Nanobody design against a Neokomagataea PAS domain-containing protein

Target sequence: MSLPPQLLKYCESATVAISLASTEYGEPLLYVNPSFEQLTGYNGTELYGKNCRLLQKNSPNTENRKKIRDFINNDDIESIRTPLINFKKDNTPFVNLLFMSKLKNSIGKTEFLFASQFNVSHTYPNMISNYENNLENTLTNIPSIIRNNNLILSGSLSVVANAAATIAQAKIMLDQIDASYI

Starting nanobody, numbered sequentially along the chain: QVKLEESGGGLVQAGGSLRLSCAASERTVSDYAMAWFRQAPGAEREFVAVISWNGGRTYYADSVKGRFTISRDNAKVTVYLQMNNLKREDTAVYFCAVGRYPILPISPEYYQYWGQGTQVTVSS

Predicted complex (target, then binder):
């Protein structure tokens, strides 16, 4: 099954970073939008066909990678939200507050992985609220766009309970990697 | 059944310019990315440039960056390649291609329709 052109056209203008991946071995990236390119510094043509974990390099994300693998392998888990240490193309580290959900066909098989990314280590609480509102809006709009392709977007966004605490924890994650990465 | 017809090729001296055009037979092509590839004799087909369905994003091979410009006119269902400061290495058959998505990777396997090609020859 191919990604619906109308979904890609919608994602192209979205203000939140979006990536779409296949469920084939290695979960290859099929699409990244301009906001994703802006966030990461990568041109999409450098990323297509590759797994998005390349942004992690050798960072210590072991527990959170396991959560993502469990999400991918278990159809009962409809969405996930987890922080990951990522690196921009210029090697600037940040904490990506990753949201993932699934695009399922009419029999409930996952056809594509949907993800949105946000730099939570270099932000403020009102910026998280703005991002979450935009992401919720995006997630609300996608179902009507993909209806004619017999795809269903699973899962929903649970907003962060305490933005300041989330930012503080992300900064702690970065401080630990700066000490060991050097 | 989509047909792609390239035009604008020919013989040009090094440092000169050419403008290639590719017209598509079906308006549905306006929903997809369009690209130019080229193939020199005895070589594999190589990526030159790609433009998204709305023209909002373009990507170029390193060998042509700064010299070539891809554009499209969706009213005419046509993609263009403006080639400036041509070099002998640019001599090839140039192919227009239509992708399966509005935004595409640079690999040929992601393209669903291909033109027959137009020859560009750059002389010294």
């Amino acid at each position: 099954m191919s990604l619906p052109p109308q979904l890609l056209k919608y994602c192209e203008s979205a203000t939140v970073a979006i990536s779409l991946a296949s469920t084939e071995y290695g979960e290859p990236l099929l699409y990244v939008n301009p906001s994703f390119e802006q966030l990461t510094g990568y041109n999409g043509t450098e990323l297509y066909g590759k797994n998005c974990r390349l942004l992690q390099k050798n960072s210590p994300n072991t527990e959170n990678r396991k959560k993502i693998r469990d999400f991918i392998n278990n159809d009962d888990i409809e969405s996930i939200r987890t922080p990951l240490i990522n690196f921009k193309k210029d090697n600037t580290p940040f904490v990506n507050l990753l949201f993932m959900s699934k695009l399922k066909n009419s029999i409930g098989k996952t056809e594509f992985l949907f993800a949105s990314q946000f730099n939570v280590s270099h932000t403020y609480p009102n910026m998280i609220s703005n991002y979450e509102n935009n992401l919720e809006n995006t997630l609300t709009n996608i179902p009507s766009i993909i209806r004619n392709n017999n795809l269903i977007l699973s899962g929903s966004l649970s907003v962060v309970a305490n933005a300041a605490a989330t930012i503080a924890q992300a900064k702690i994650m970065l401080d630990q990697i700066d000490a060991s990465y050097i | 059944q989509v047909k792609l017809e390239e035009s604008g090729g020919g013989l040009v001296q090094a440092g000169g310019s050419l403008r290639l055009s590719c017209a598509a037979s079906e308006r549905t092509v306006s929903d997809y990315a369009m690209a130019w590839f080229r193939q020199a004799p005895g070589a594999e087909r190589e990526f030159v440039a790609v433009i998204s369905w709305n023209g909002g994003r373009t990507y170029y091979a390193d060998s042509v960056k700064g010299r070539f410009t891809i554009s499209r006119d969706n009213a005419k269902v046509t993609v263009y390649l403006q080639m400036n400061n041509l070099k002998r290495e640019d001599t090839a058959v140039y192919f227009c291609a239509v992708g399966r998505y509005p935004i595409l990777p640079i690999s040929p396997e992601y393209y669903q329709y291909w033109g027959q090609g137009t020859q560009v020859t750059v002389s010294s």

The structures and binding effects here, however plausible, are computed and have not been measured.

The first candidate carries Y59D. The binder's Tyr59, in CDR2, hydrogen-bonds to target Glu37 and rests against Asn43 and Thr45. The variant's predicted grip on the target is looser than before, and it has no reliable pose. Aspartate removes the ring and probably brings negative charge too near Glu37.

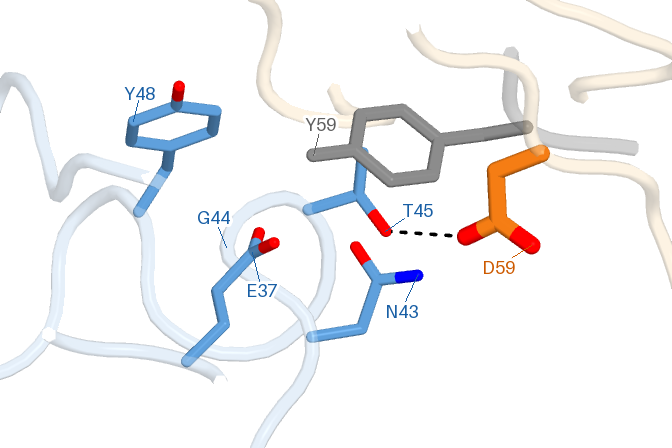
Y59D near target Glu37, Asn43 and Thr45, with the old side chain gray, the new one orange and target residues blue. Dashes in these pictures mark polar contacts in a single prediction; the text follows the consensus of the predictions, so the two can differ.

Y59K replaces the same tyrosine, Glu37's hydrogen-bond partner, with lysine. Here's the takeaway: predicted binding deteriorates. The pose is again uncertain. A charge that complements Glu37 apparently cannot make up for the ring and its hydroxyl.

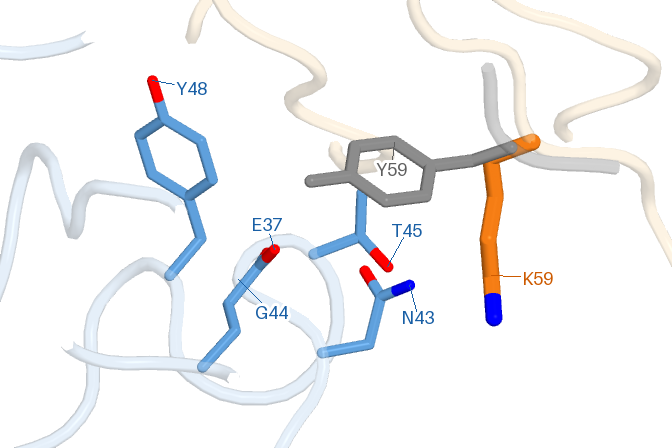
Y59K near target Glu37, Asn43 and Thr45.

R57F changes the binder's Arg57, also in CDR2. It forms salt bridges with target Glu12 and Glu37, hydrogen-bonds to the Val32 backbone, and lies against Asn33, Pro34 and Glu37. The computed effect on binding is detrimental, and no dependable pose emerges. Phenylalanine can supply neither the charge nor the hydrogen bond, which likely explains the loss.

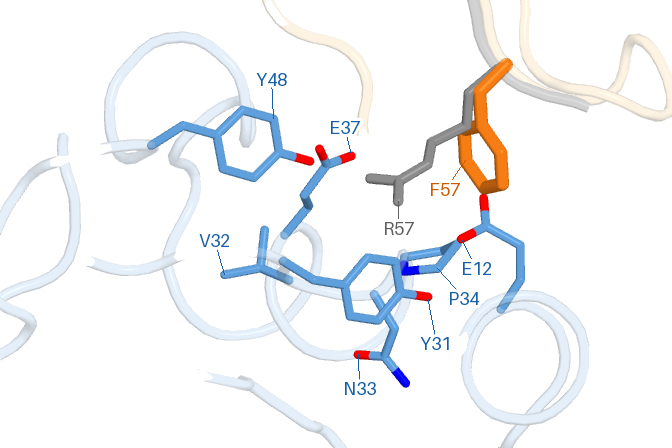
R57F laid onto the parent's pose, near target Glu12, Val32 and Glu37.

I106K mutates the binder's Ile106, a CDR3 residue resting on target Thr45. The modelled grip is looser than the parent's, and the binder's placement is unclear. A flexible, charged side chain may be a poor fit for this small packing contact.

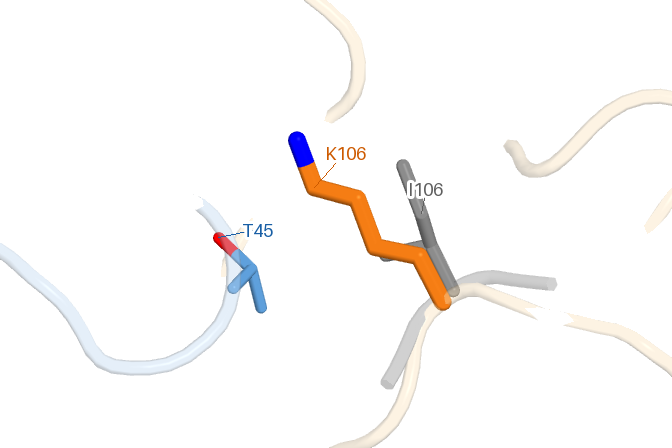
I106K beside target Thr45.

I106P puts proline in place of that isoleucine against target Thr45. The takeaway is that predicted binding improves, and this candidate becomes the parent. Pro106 keeps the contact, while the binder's Arg57 stops packing against Glu37 but retains its salt bridges. With no contact added, the benefit may come from a stiffer loop.

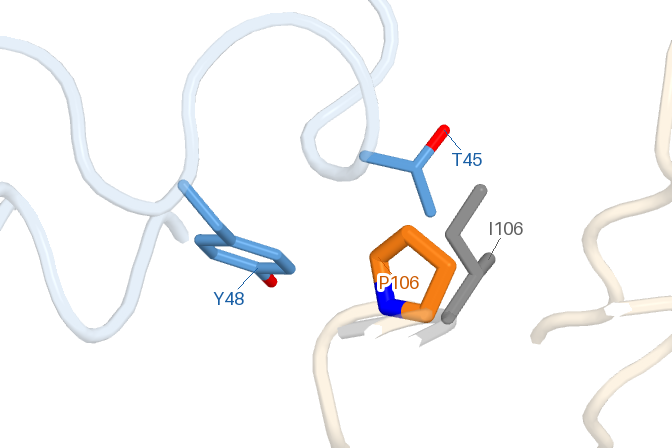
I106P near target Thr45 and Tyr48.

The next candidate combines I103S and L104R in CDR3. In the parent, Ile103 only grazes target Glu12, Tyr31 and Tyr48, and Leu104 brushes Tyr48. The predicted effect on binding is strongly detrimental, with no trustworthy pose. Losing two hydrophobic side chains could disturb the loop or its fit against the tyrosines, but neither mutation can be blamed individually.

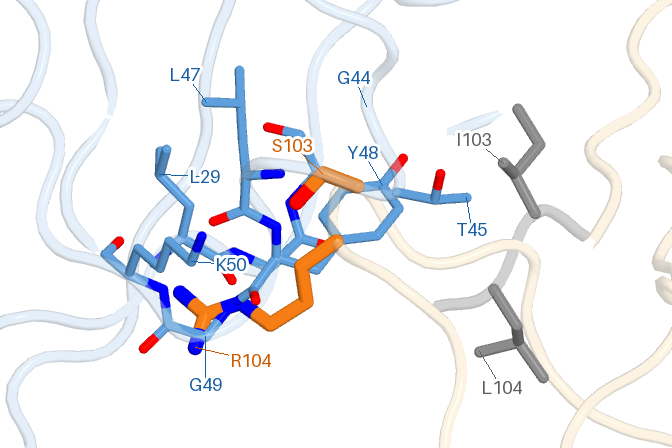
I103S and L104R laid onto the parent's pose, near target Tyr31 and Tyr48.

P105S alters the binder's Pro105, which sits against target Tyr48 in CDR3. The variant's computed grip is looser than before. Ser105 only skims Thr45 and Tyr48, although the binder's Asp31 gains packing on Lys9. Serine probably offers too little nonpolar surface to the Tyr48 ring.

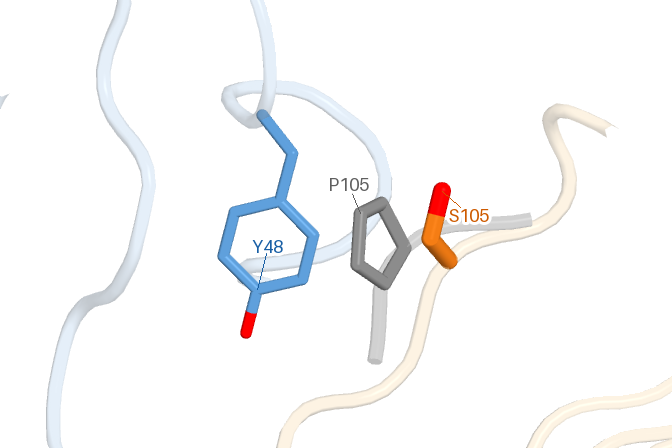
P105S beside target Tyr48.

Y32W enlarges the binder's Tyr32, a CDR1 residue lying on target Pro5. The takeaway for Y32W is that modelled binding improves, so it joins I106P in the parent. Trp32 itself makes no lasting contact with the target. Elsewhere, the binder's Arg57 packs against Glu37 again, and its Tyr101 leaves Ser2 to pack on Met1 and hydrogen-bond to that residue's backbone. The binder's Trp53 loses its packing on Glu12. The benefit may be indirect, through a shift in neighboring loops.

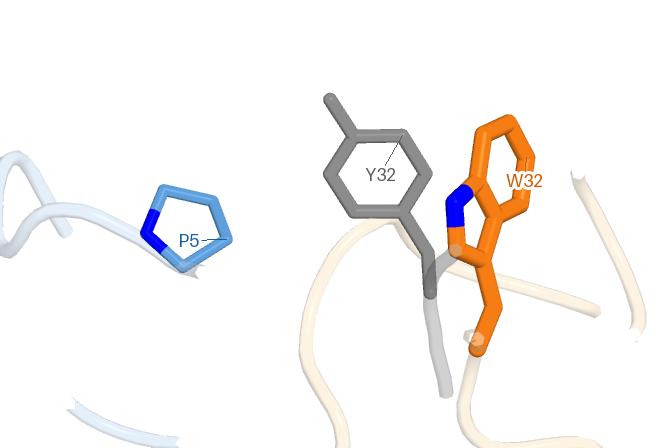
Y32W beside target Pro5.

Y59Q returns to the binder's Tyr59, which now hydrogen-bonds to target Glu37 and packs against Glu37, Asn43 and Thr45. The expected effect on binding is strongly detrimental, and the pose is unresolved. Glutamine can donate a hydrogen bond, so, together with the aspartate and lysine results, this suggests that the ring's shape and reach matter.

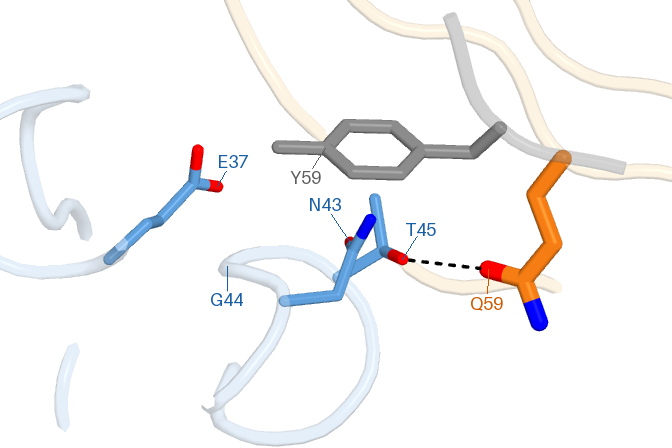
Y59Q near target Glu37, Asn43 and Thr45.

R57H and P102D come together. The binder's Arg57 bridges target Glu12 and Glu37, while Pro102 in CDR3 nestles against the helical residues Leu8, Lys9 and Glu12. The predicted grip is far looser than the parent's, with no convincing placement. Histidine is shorter than arginine and mostly neutral, and aspartate would put a charge near Leu8 and Glu12. Either or both could be responsible.

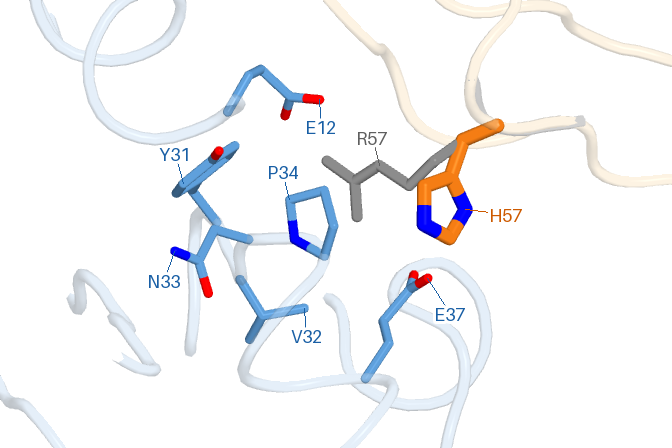
R57H laid onto the parent's pose, near target Glu12, Val32 and Glu37.

I103L swaps the binder's Ile103, here in contact with target Tyr31, for its isomer. The takeaway is that computed binding deteriorates sharply. Leu103 holds no steady contact, and the binder's Tyr101 loses its hydrogen bond and packing with Met1, as well as packing on Pro5. Hydrophobicity alone seems insufficient, and isoleucine's branching near the backbone may help shape the loop.

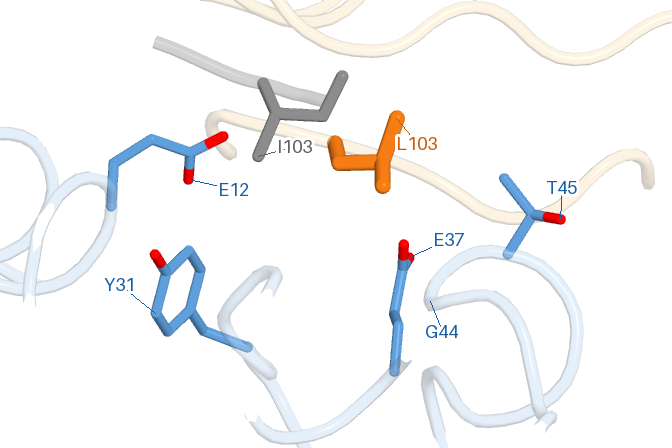
I103L near target Glu12 and Tyr31.

P105Y replaces the binder's proline against target Tyr48 with tyrosine. The predicted effect on binding is favorable, and the mutation is carried forward. Tyr105 still packs on Tyr48 and adds a hydrogen bond to the Leu30 backbone. The binder's Asp31 gains a backbone hydrogen bond to Lys9, Trp32 meets Pro5, and Trp53 regains Glu12, while Tyr101 gives up its contacts with Met1 and a hydrogen bond to the Leu3 backbone. Unlike serine, tyrosine is probably large enough both to cover Tyr48 and to reach the nearby strand.

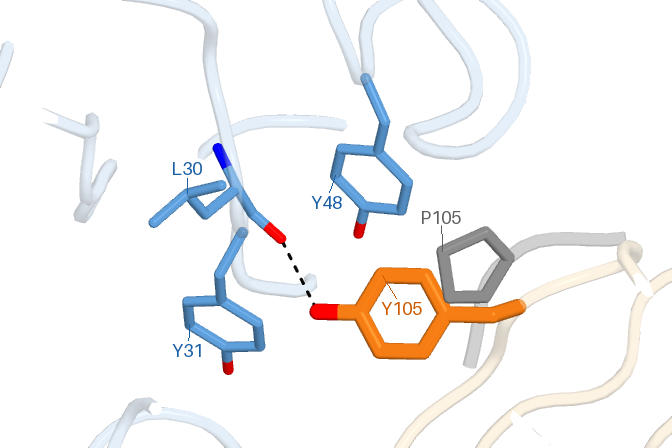
P105Y near target Leu30, Tyr31 and Tyr48.

Y101Q and L104P both alter CDR3, where Tyr101 lies against target Ser2 and Leu8, and Leu104 lightly touches Thr45 and Tyr48. The modelled grip is tighter than before, and this candidate becomes the parent. Gln101 has no persistent target contact, and Pro104 just brushes Tyr48. The binder also loses Asp31's backbone hydrogen bond to Lys9, Trp32's packing on Pro5 and Ile103's packing on Glu12. These contacts do not explain the gain. Proline might steady the loop, but the two mutations' effects cannot be separated.

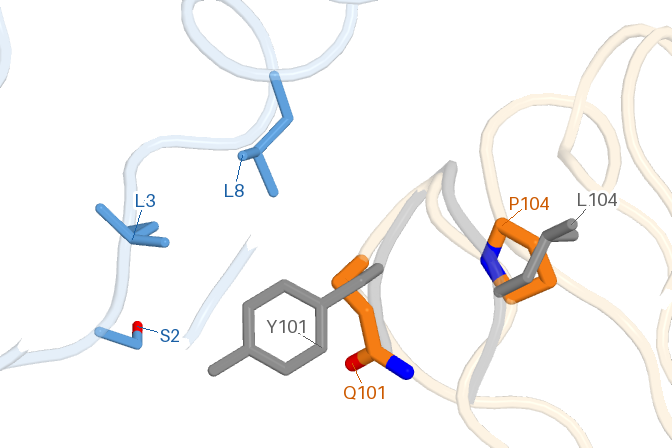
Y101Q and L104P, with target Ser2, Leu3 and Leu8.

R57Y substitutes tyrosine for the binder's arginine, which still pairs with target Glu12 and Glu37 and hydrogen-bonds to the Val32 backbone. The takeaway is that predicted binding deteriorates greatly. No credible pose is found. As with phenylalanine, an uncharged ring seems unable to satisfy the two glutamates, even with a hydroxyl added.

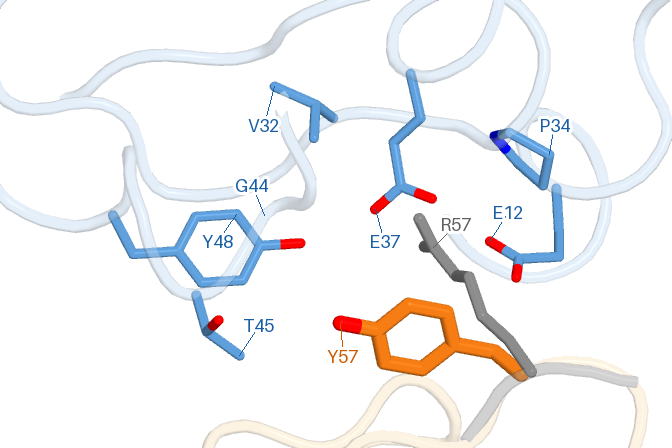
R57Y laid onto the parent's pose, near target Glu12, Val32 and Glu37.

P102F changes the binder's Pro102, now seated against target Pro5, Leu8 and Lys9. The computed effect on binding is strongly detrimental, and the binder's position becomes uncertain. Phenylalanine may crowd the helix, and it also removes proline's restraint on the loop.

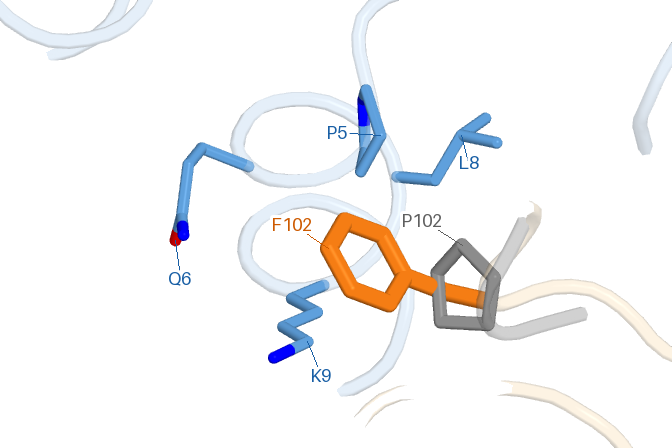
P102F laid onto the parent's pose, near target Pro5, Leu8 and Lys9.

The best design carries Y32W, Y101Q, L104P, P105Y and I106P. It is predicted to bind far better than the starting nanobody, and its interface is modelled with confidence.

Final sequence: QVKLEESGGGLVQAGGSLRLSCAASERTVSDWAMAWFRQAPGAEREFVAVISWNGGRTYYADSVKGRFTISRDNAKVTVYLQMNNLKREDTAVYFCAVGRQPIPYPSPEYYQYWGQGTQVTVSS

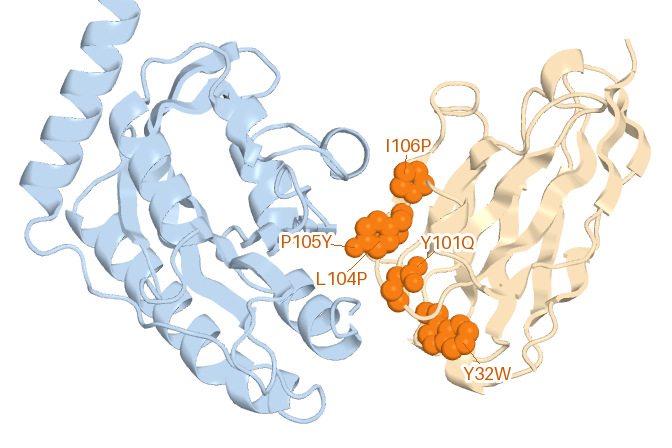
The final complex, with the target pale blue, the binder pale orange and side chains that differ from the start as orange spheres.

The predictions favor a binder that keeps two CDR2 anchors. Arg57 supplies a long, positive side chain for target Glu12, Glu37 and the Val32 backbone. Tyr59 lays a ring against Asn43 and Thr45 and hydrogen-bonds to Glu37 and the Gly44 backbone. Alongside them, the binder's Asp31 forms a salt bridge with target Lys9 and its Trp53 covers Lys9 and Glu12, though neither position is varied here.

In CDR3, the predictions favor compact Pro102 against target Pro5, Leu8 and Lys9, branched Ile103 against Leu8 and Tyr31, Tyr105 reaching Tyr48 and the Leu30 backbone, and Pro106 on Thr45. The binder's Trp32 and the Gln101 and Pro104 pair are also favored, despite little direct contact. The changes to avoid, by these predictions, are uncharged rings at binder position 57, nonaromatic polar or charged residues at 59, a bulky ring at 102, leucine at 103, serine at 105 and lysine at 106.